Substitutions in a nanobody modelled against a HigA family antidote protein

The surface covered by the nanobody comprised the target's N-terminal segment, a helical stretch rich in glutamate, and a second helical stretch bearing phenylalanine and leucine side chains. The target was the HigA family addiction module antidote protein of Azospirillum thermophilum. All structures and outcomes below were computed, and real binding may differ from these predictions.

Target sequence: MIGPNPPVHPGEILREEFLVPLNLTAYAVARDCHVPRTRIERLSRCEGPVTADTALRLGRYFGTGPEFWMNLQSLYDLAMAAQAATDIGAIAPRAA

Starting nanobody sequence: EVQLVESGGGLVQAGGSLRLSCVASGITDRGFYGAWYRQPPGNERDWVATILLSRKYYADSVKGRFTVSRDNAKNTLYLQMNSLEPEDTATYYCWDFRNDIWGQGTLVTVSS

A model of the two together, with the target as the first chain:
């Protein structure tokens, strides 16, 4: 198992671990990160991935570094792909 | 540079308890965001629990028996393991989300 099940979208982490506890709106974050309001709003509703550009901006803004956001996205993507795929176990590992 | 050191593993009888610790050293500028994974002998590493700012997540197989927690003053992540069963036997690793680093692991063996 790669991580939480059901998988946790990075937008849920943004909303529940940053926006809500810090009493920040998606609008305020977008303004201070110099991005369109809708980018942060959609992400906080789990409507699309954290891109590398967004990860850089959120990483600097929240002091987490960009890797925090990219690692959350990678875990989410892997978990979603693993749920969707049924034939991964049929792949024989290639001998060295 | 951030380093993680797990401790607290050992041999315990079924039904017993252990508390694992994961101490982070090096530069950390916002609390410890981390997870516990375990690797049973001969098997792949499997997710156990995650703690972020306030939210905690658990694998179904450990819910109600394991509790993850954090002491930010000590830069330490804990895993309290209760009602241990032989299938909990594994090397337990902690993982730091921010730095994408792993500890070297601590072995837990649960005997019947």
């Amino acid at each position: 198992m790669i991580g939480p099940n059901p998988p946790v979208h990075p937008g849920e982490i943004l909303r529940e671990e940053f926006l809500v506890p810090l009493n920040l709106t998606a609008y305020a974050v977008a303004r201070d990160c110099h991005v369109p309001r809708t980018r942060i709003e959609r992400l906080s509703r789990c409507e699309g991935p954290v891109t590398a550009d967004t990860a850089l901006r959120l990483g600097r803004y929240f002091g987490t570094g960009p890797e925090f956001w990219m690692n959350l996205q990678s875990l989410y993507d892997l978990a979603m792909a693993a749920q969707a795929a049924t034939d991964i176990g049929a792949i024989a590992p290639r001998a060295a | 540079e951030v380093q993680l050191v797990e401790s607290g593993g050992g041999l315990v009888q079924a039904g017993g308890s252990l508390r694992l610790s994961c101490v982070a050293s090096g530069i950390t500028d916002r609390g410890f965001y981390g997870a516990w994974y375990r690797q049973p002998p001969g098997n792949e590493r499997d997710w156990v629990a995650t703690i972020l700012l306030s939210r905690k997540y658990y694998a179904d197989s450990v819910k109600g028996r394991f509790t993850v927690s954090r002491d930010n003053a000590k830069n330490t992540l804990y895993l309290q393991m209760n009602s241990l069963e032989p299938e909990d036997t594994a090397t337990y690793y902690c993982w730091d989300f921010r730095n994408d680093i792993w500890g070297q692991g601590t072995l837990v063996t649960v005997s019947s």

Residues were numbered sequentially along each chain, without an antibody numbering scheme. Every substitution was in the binder, and each mutant was compared with its parent, the best design up to that point.

The first mutant combined Tyr33Ser and Arg55Glu. Tyr33, in CDR1, had rested against target Phe68, while Arg55, in CDR2, had formed salt bridges with target Glu12 and Glu16. Predicted affinity fell sharply. No reliable pose emerged. Placing an acid among glutamates and removing an aromatic contact could each have contributed.

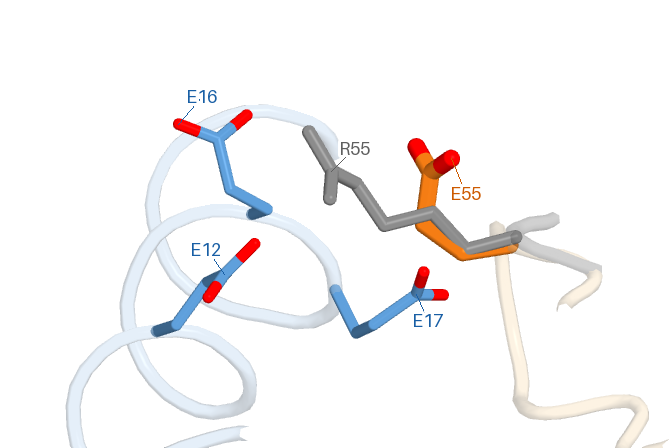
Arg55Glu overlaid on the parent's pose near target Glu12, Glu16 and Glu17, with the old side chain gray, the new one orange and target residues blue. Throughout, dashed lines are the polar contacts of just the one model drawn; a bond that most other predictions lack is treated as absent in the text.

Leu52Gly, Leu53Gln and Ser54Gly in CDR2 were tested with Arg98Lys in CDR3. The leucines had covered target Ile13, Glu17 and Phe18, Ser54 had hydrogen-bonded to Glu17, and Arg98 had contacted target Thr64 and Phe68. This mutant was expected to be a weaker binder. Its placement was uncertain, but losing nonpolar surface and loosening CDR2 with glycines were plausible causes.

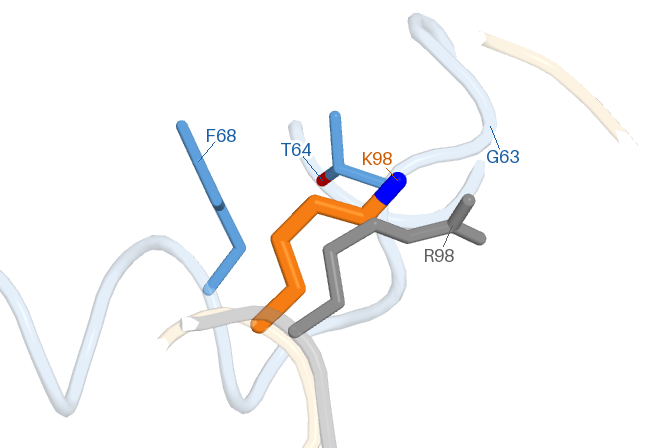
Arg98Lys overlaid on the parent's pose near target Gly63, Thr64 and Phe68.

Arg30Lys replaced a CDR1 residue that lay against target Gly63. Predicted binding was essentially unchanged, and the parent was kept. The lysine made no persistent contact, suggesting that the Gly63 contact contributed little.

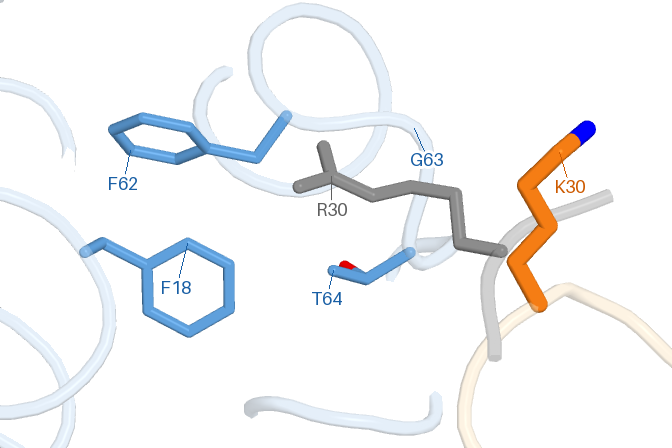
Arg30Lys near target Phe18, Phe62, Gly63 and Thr64.

Arg30His, Tyr33Met, Ser54Pro and Arg55Gly together altered the CDR1 residues touching target Gly63 and Phe68 and the CDR2 residues bonded to the target's glutamates. Predicted affinity decreased. The complex could not be modelled with confidence, although proline and glycine would lack the polar side chains that had engaged those glutamates.

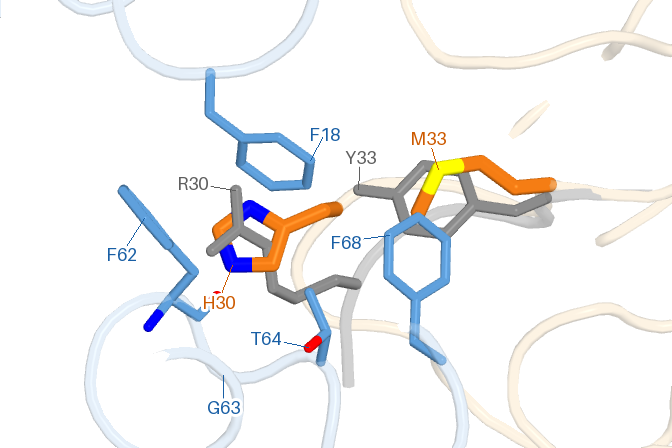
Arg30His and Tyr33Met overlaid on the parent's pose near target Phe62, Gly63, Thr64 and Phe68.

Tyr57Met changed a CDR2 residue that had rested on target Pro4 and Val8. Predicted binding was improved, and this mutant became the parent. Met57 kept only the Pro4 contact. Binder Trp95 gained a contact with target Asn71, while binder Leu53 and Arg55 stopped packing against target Phe18 and Glu16, respectively. These changes did not clearly explain the gain.

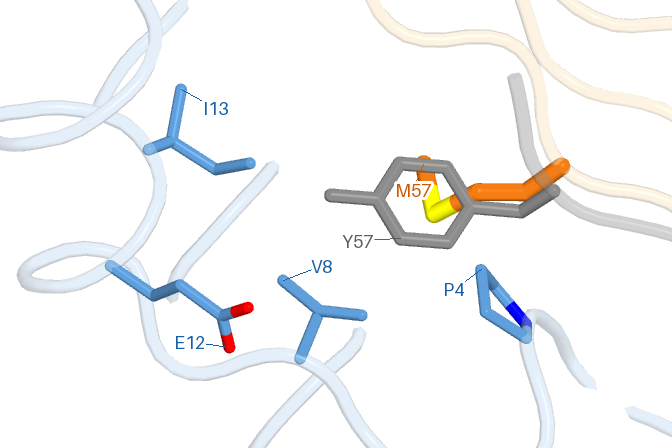
Tyr57Met near target Pro4, Val8, Glu12 and Ile13.

The next mutant carried Lys56Leu, the reversion Met57Tyr, Phe97Leu and Arg98Glu. Lys56 had no lasting contact and Met57 touched target Pro4. In CDR3, Phe97 lay on target Phe68, Leu72 and Leu75, and Arg98 now only grazed the target. The result was a large predicted gain, and all four substitutions were carried forward. Leu56 stayed off the target, Tyr57 regained Val8, and Glu98 rested on Phe68. Leu97 fitted against Phe68, Asn71 and Leu72, preserving a backbone hydrogen bond to Asn71. In CDR1, Phe32 reached target Thr64 and Phe68, and Tyr33 moved from Phe68 to Leu72. The smaller residue at 97 may have let CDR1 settle onto this hydrophobic patch, but no substitution could be credited alone.

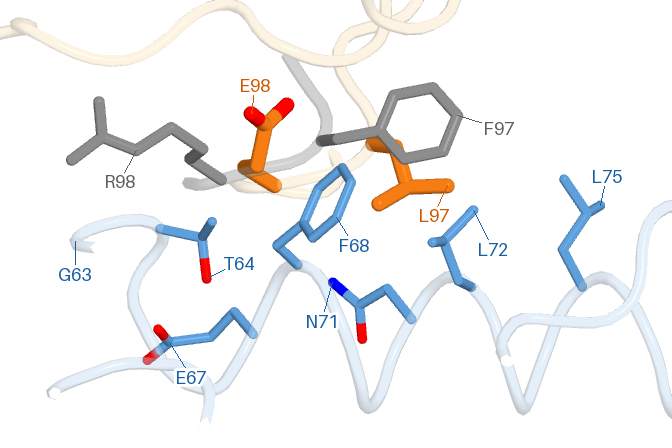
Phe97Leu and Arg98Glu near target Thr64, Phe68, Asn71, Leu72 and Leu75.

Leu52Ile, Tyr57Lys, Leu97Asp and Glu98Asp were then combined. Leu52 had touched target Ile13, Phe68 and Leu72, Tyr57 covered Pro4 and Val8, and both CDR3 residues met Phe68. Predicted affinity was much lower. Although Lys57 formed a salt bridge with target Glu12, positions 52, 97 and 98 all lost Phe68, and Asp97 touched only Leu75. Framework Asp46 and Trp47 also lost their hydrogen bonds to target Met1. A new ion pair apparently could not offset the lost packing and hydrogen bonds.

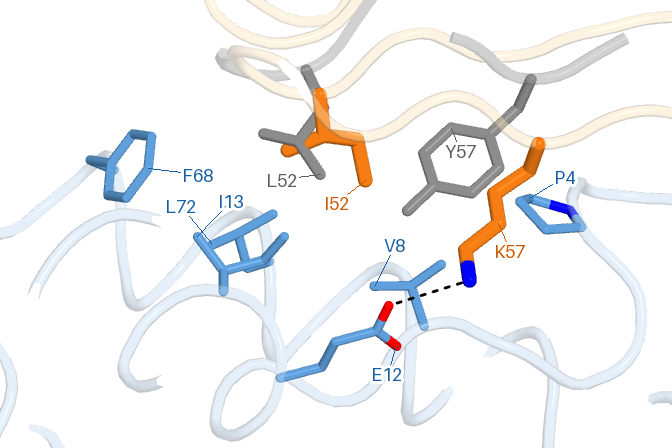
Leu52Ile and Tyr57Lys near target Val8, Glu12, Ile13, Phe68 and Leu72.

Phe32Leu was paired with Ser54Thr. Phe32 had lain against target Thr64 and Phe68, and Ser54 had hydrogen-bonded to target Glu17. Predicted binding was greatly reduced. Thr54 preserved the hydrogen bonds, whereas Leu32 made no stable contact and binder Tyr33 slipped from target Leu72 and Leu75 back to Phe68. Loss of the ring at 32 was therefore the likelier cause, though it was not tested separately.

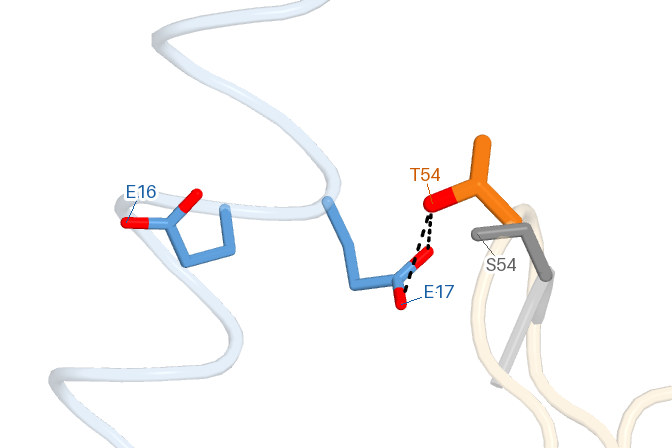
Ser54Thr near target Glu16 and Glu17.

Another mutant contained Arg55Lys, Tyr57Leu, Trp95Phe and Leu97Ile. In the parent, Arg55 formed salt bridges with target Glu12 and Glu17, Tyr57 covered Pro4 and Val8, Trp95 brushed Leu75, and Leu97 met Phe68, Asn71 and Leu72. A large predicted loss followed, with no dependable pose. Preserving charge and broad hydrophobicity seemed insufficient when several side-chain shapes changed at once.

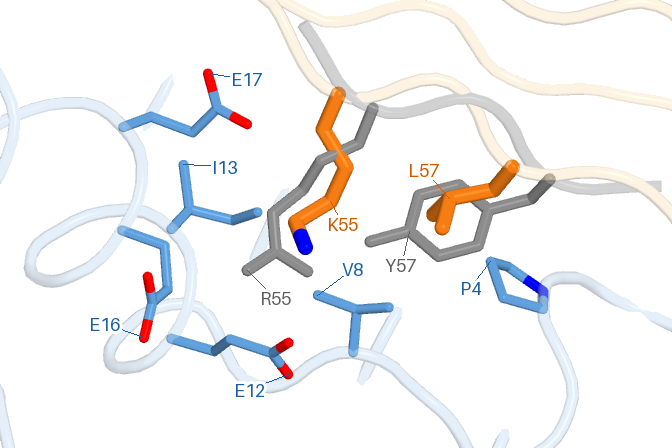
Arg55Lys and Tyr57Leu overlaid on the parent's pose near target Pro4, Val8, Glu12 and Glu17.

Gly34Glu in CDR1 and Asn99Arg in CDR3 replaced residues with no regular target contact. Predicted affinity increased, and both were carried into the new parent. Neither new side chain engaged the target steadily, and binder Thr50 lost a contact with target Pro4. The contacts did not account for the improvement; an indirect effect on loop conformation was possible.

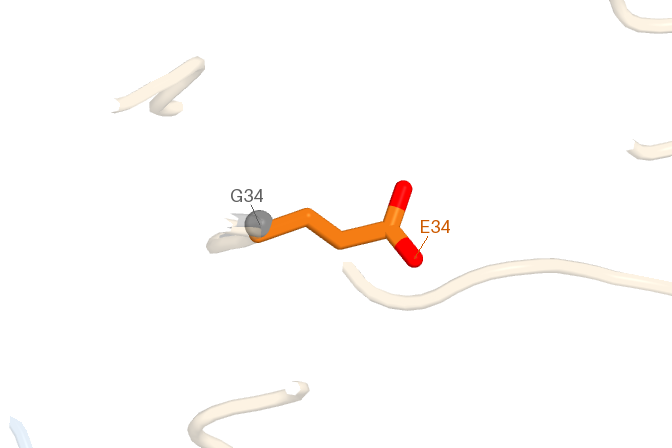
Gly34Glu, with no target residue close enough to be drawn.

Asp29Glu and Glu98Gln changed a CDR1 residue lying off the interface and the CDR3 residue resting on target Phe68. Predicted affinity stayed about level, so the parent was retained. Glu29 remained clear of the target. Gln98 kept Phe68 and added hydrogen bonds to target Thr64 and Asn71. A negative charge at 98 thus appeared dispensable, and the extra bonds brought no evident benefit.

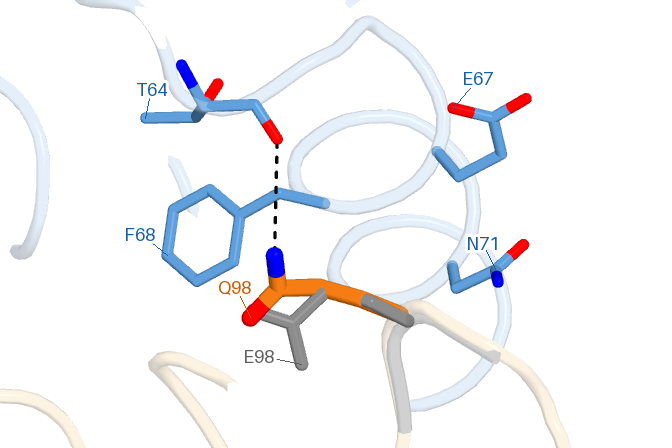
Glu98Gln near target Thr64, Glu67, Phe68 and Asn71.

Leu97Tyr was tested alone. In this parent, Leu97 sat against target Asn71, Leu72 and Leu75, with a backbone hydrogen bond to Asn71. The mutant was expected to be a much weaker binder. Tyr97 touched Asn71 and Leu75 but lost Leu72 and the hydrogen bond. Binder Phe32 and Tyr33 also lost target Thr64 and Leu72, respectively. The bulkier ring probably disturbed the joint packing of CDR1 and CDR3, consistent with the earlier predicted gain that included replacing Phe97.

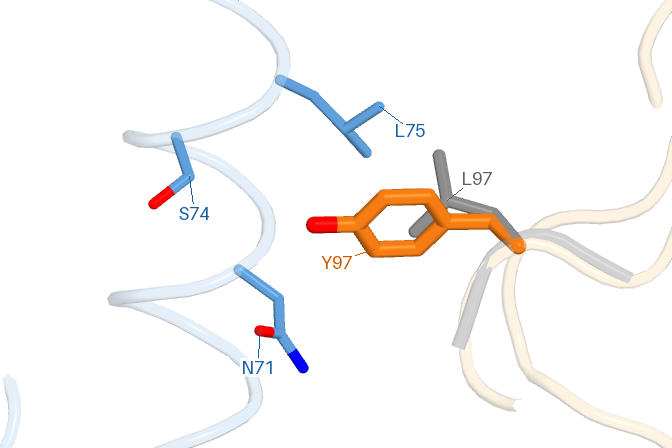
Leu97Tyr near target Asn71, Ser74 and Leu75, with the parent overlaid on the mutant's pose.

Leu52Ile and Ser54Gly altered the CDR2 residues that packed against target Ile13 and Phe68 and hydrogen-bonded to target Glu17. Predicted affinity decreased steeply. Ile52 again left Phe68, touching target Val8, Ile13 and Leu72. Gly54 scarcely reached Glu17, and binder Arg55 lost its salt bridge to that residue. Either the different branching of isoleucine or the missing hydroxyl could have unsettled the loop.

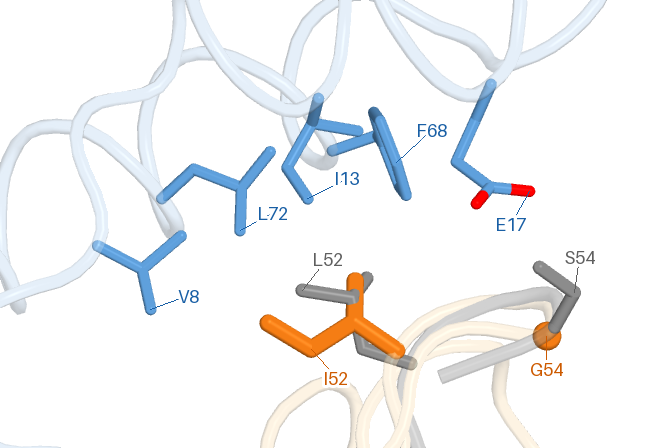
Leu52Ile and Ser54Gly near target Val8, Ile13, Glu17, Phe68 and Leu72.

Tyr33Lys and Leu97Asp replaced two residues that shared target Leu72 and Leu75. Predicted binding was strongly reduced. The nanobody shifted, leaving Lys33 on Leu75 and Asp97 hydrogen-bonded to target Asn5. Binder Phe32 moved from target Thr64 and Phe68 to Asn71, Leu72 and Leu75. The leucine patch probably disfavored charged groups, which are costly to remove from water.

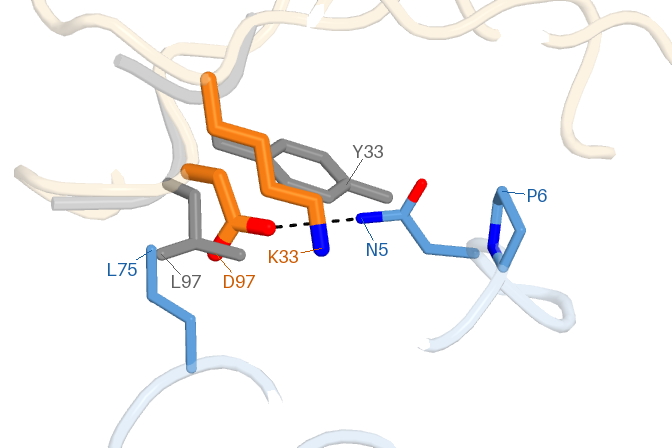
Leu97Asp and Tyr33Lys near target Asn5, Pro6 and Leu75, with the parent overlaid on the mutant's pose.

Tyr33Lys was also combined with Ser54Ala, changing the ring on target Leu72 and Leu75 and the serine bonded to target Glu17. Here predicted affinity was far lower, and no convincing pose was found. Nonpolar packing and a hydrogen-bonding hydroxyl were presumably lost together, so their contributions could not be separated.

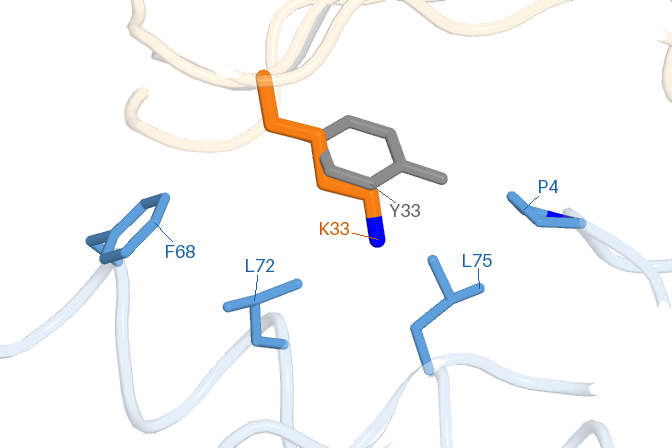
Tyr33Lys overlaid on the parent's pose near target Phe68, Leu72 and Leu75.

Tyr57Pro and Leu97Asn replaced the residues covering target Pro4 and Val8 and target Asn71, Leu72 and Leu75, respectively. This pair gave a large predicted loss. Pro57 retained only Pro4. Asn97 kept the backbone hydrogen bond and packing with Asn71 but lost both leucines. Since Met57 had given up Val8 without penalty, the polar residue at 97 or proline's backbone constraint was the more plausible cause.

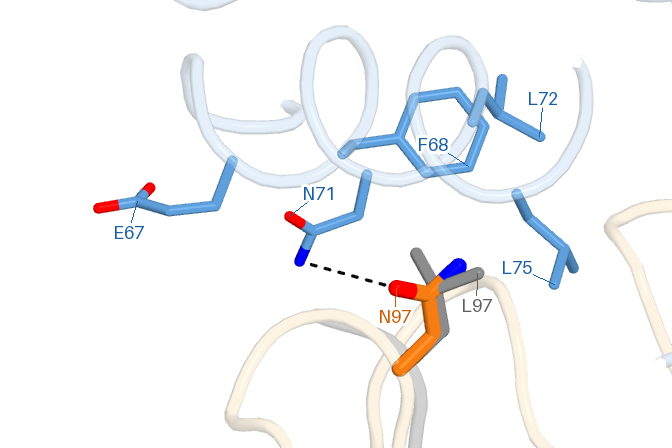
Leu97Asn near target Phe68, Asn71, Leu72 and Leu75.

Phe32Tyr and Asp100Asn changed the ring on target Thr64 and Phe68 and a CDR3 residue without a sustained contact. Predicted binding was about the same, and the parent stood. Tyr32 kept both contacts and Asn100 made none that persisted, suggesting that either aromatic ring suited position 32.

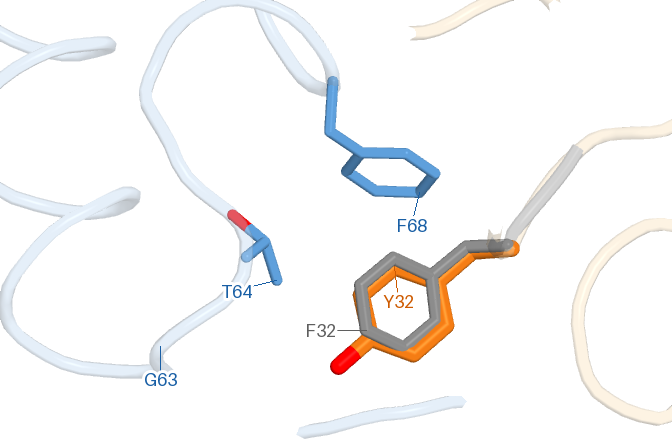
Phe32Tyr near target Gly63, Thr64 and Phe68.

Arg55Pro removed the side chain that lay along target Ile13 and formed salt bridges with target Glu12 and Glu17. Predicted affinity dropped markedly. Pro55 touched only Glu17, and binder Leu52 lost target Phe68. Loss of charge pairing was the likely reason, although proline may also have distorted CDR2.

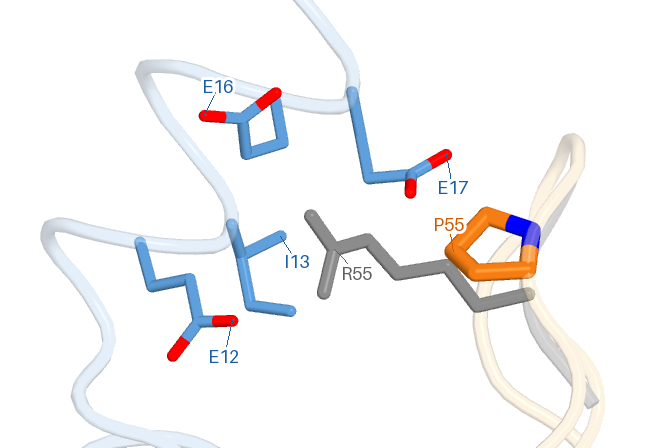
Arg55Pro near target Glu12, Ile13, Glu16 and Glu17.

The best design overall carried Gly34Glu, Lys56Leu, Phe97Leu, Arg98Glu and Asn99Arg. It was expected to be a much stronger binder than the starting nanobody, and its interface was modelled with confidence.

Final nanobody sequence: EVQLVESGGGLVQAGGSLRLSCVASGITDRGFYEAWYRQPPGNERDWVATILLSRLYYADSVKGRFTVSRDNAKNTLYLQMNSLEPEDTATYYCWDLERDIWGQGTLVTVSS

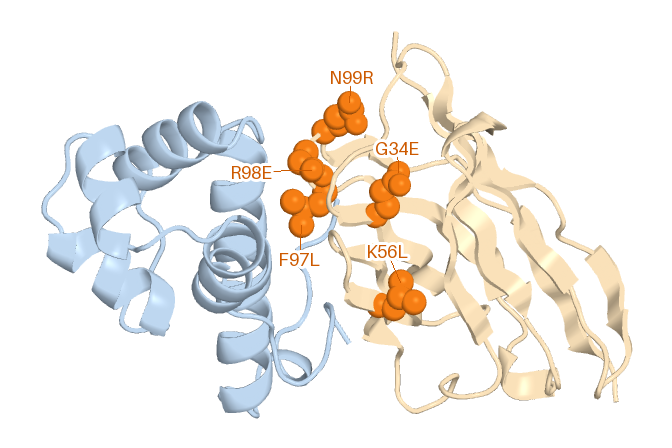
The final complex, with the target pale blue, the binder pale orange and side chains that differ from the start as orange spheres.

On the target's Phe68, Leu72 and Leu75 patch, the predictions favored Phe or Tyr at binder position 32, Tyr at 33 and Leu at 97, with Glu or Gln tolerated at 98. At the acidic helix they favored binder Arg55 pairing with target Glu12 and Glu17, Ser54 hydrogen-bonding to Glu17, and Leu52 and Leu53 covering target Ile13 and Phe18. Position 57 accommodated Tyr or Met against target Pro4. Framework Tyr37, Asp46 and Trp47 held the target's N-terminus but were never varied, and Glu34 and Arg99 were favored as a pair despite lacking steady contacts.

The clearest substitutions to avoid were Tyr at 97 and Pro at 55, each a large predicted loss alone. Evidence from combined substitutions also argued against Asp or Asn at 97, Lys at 33, Leu at 32, Ile at 52, and removal of the hydroxyl at 54.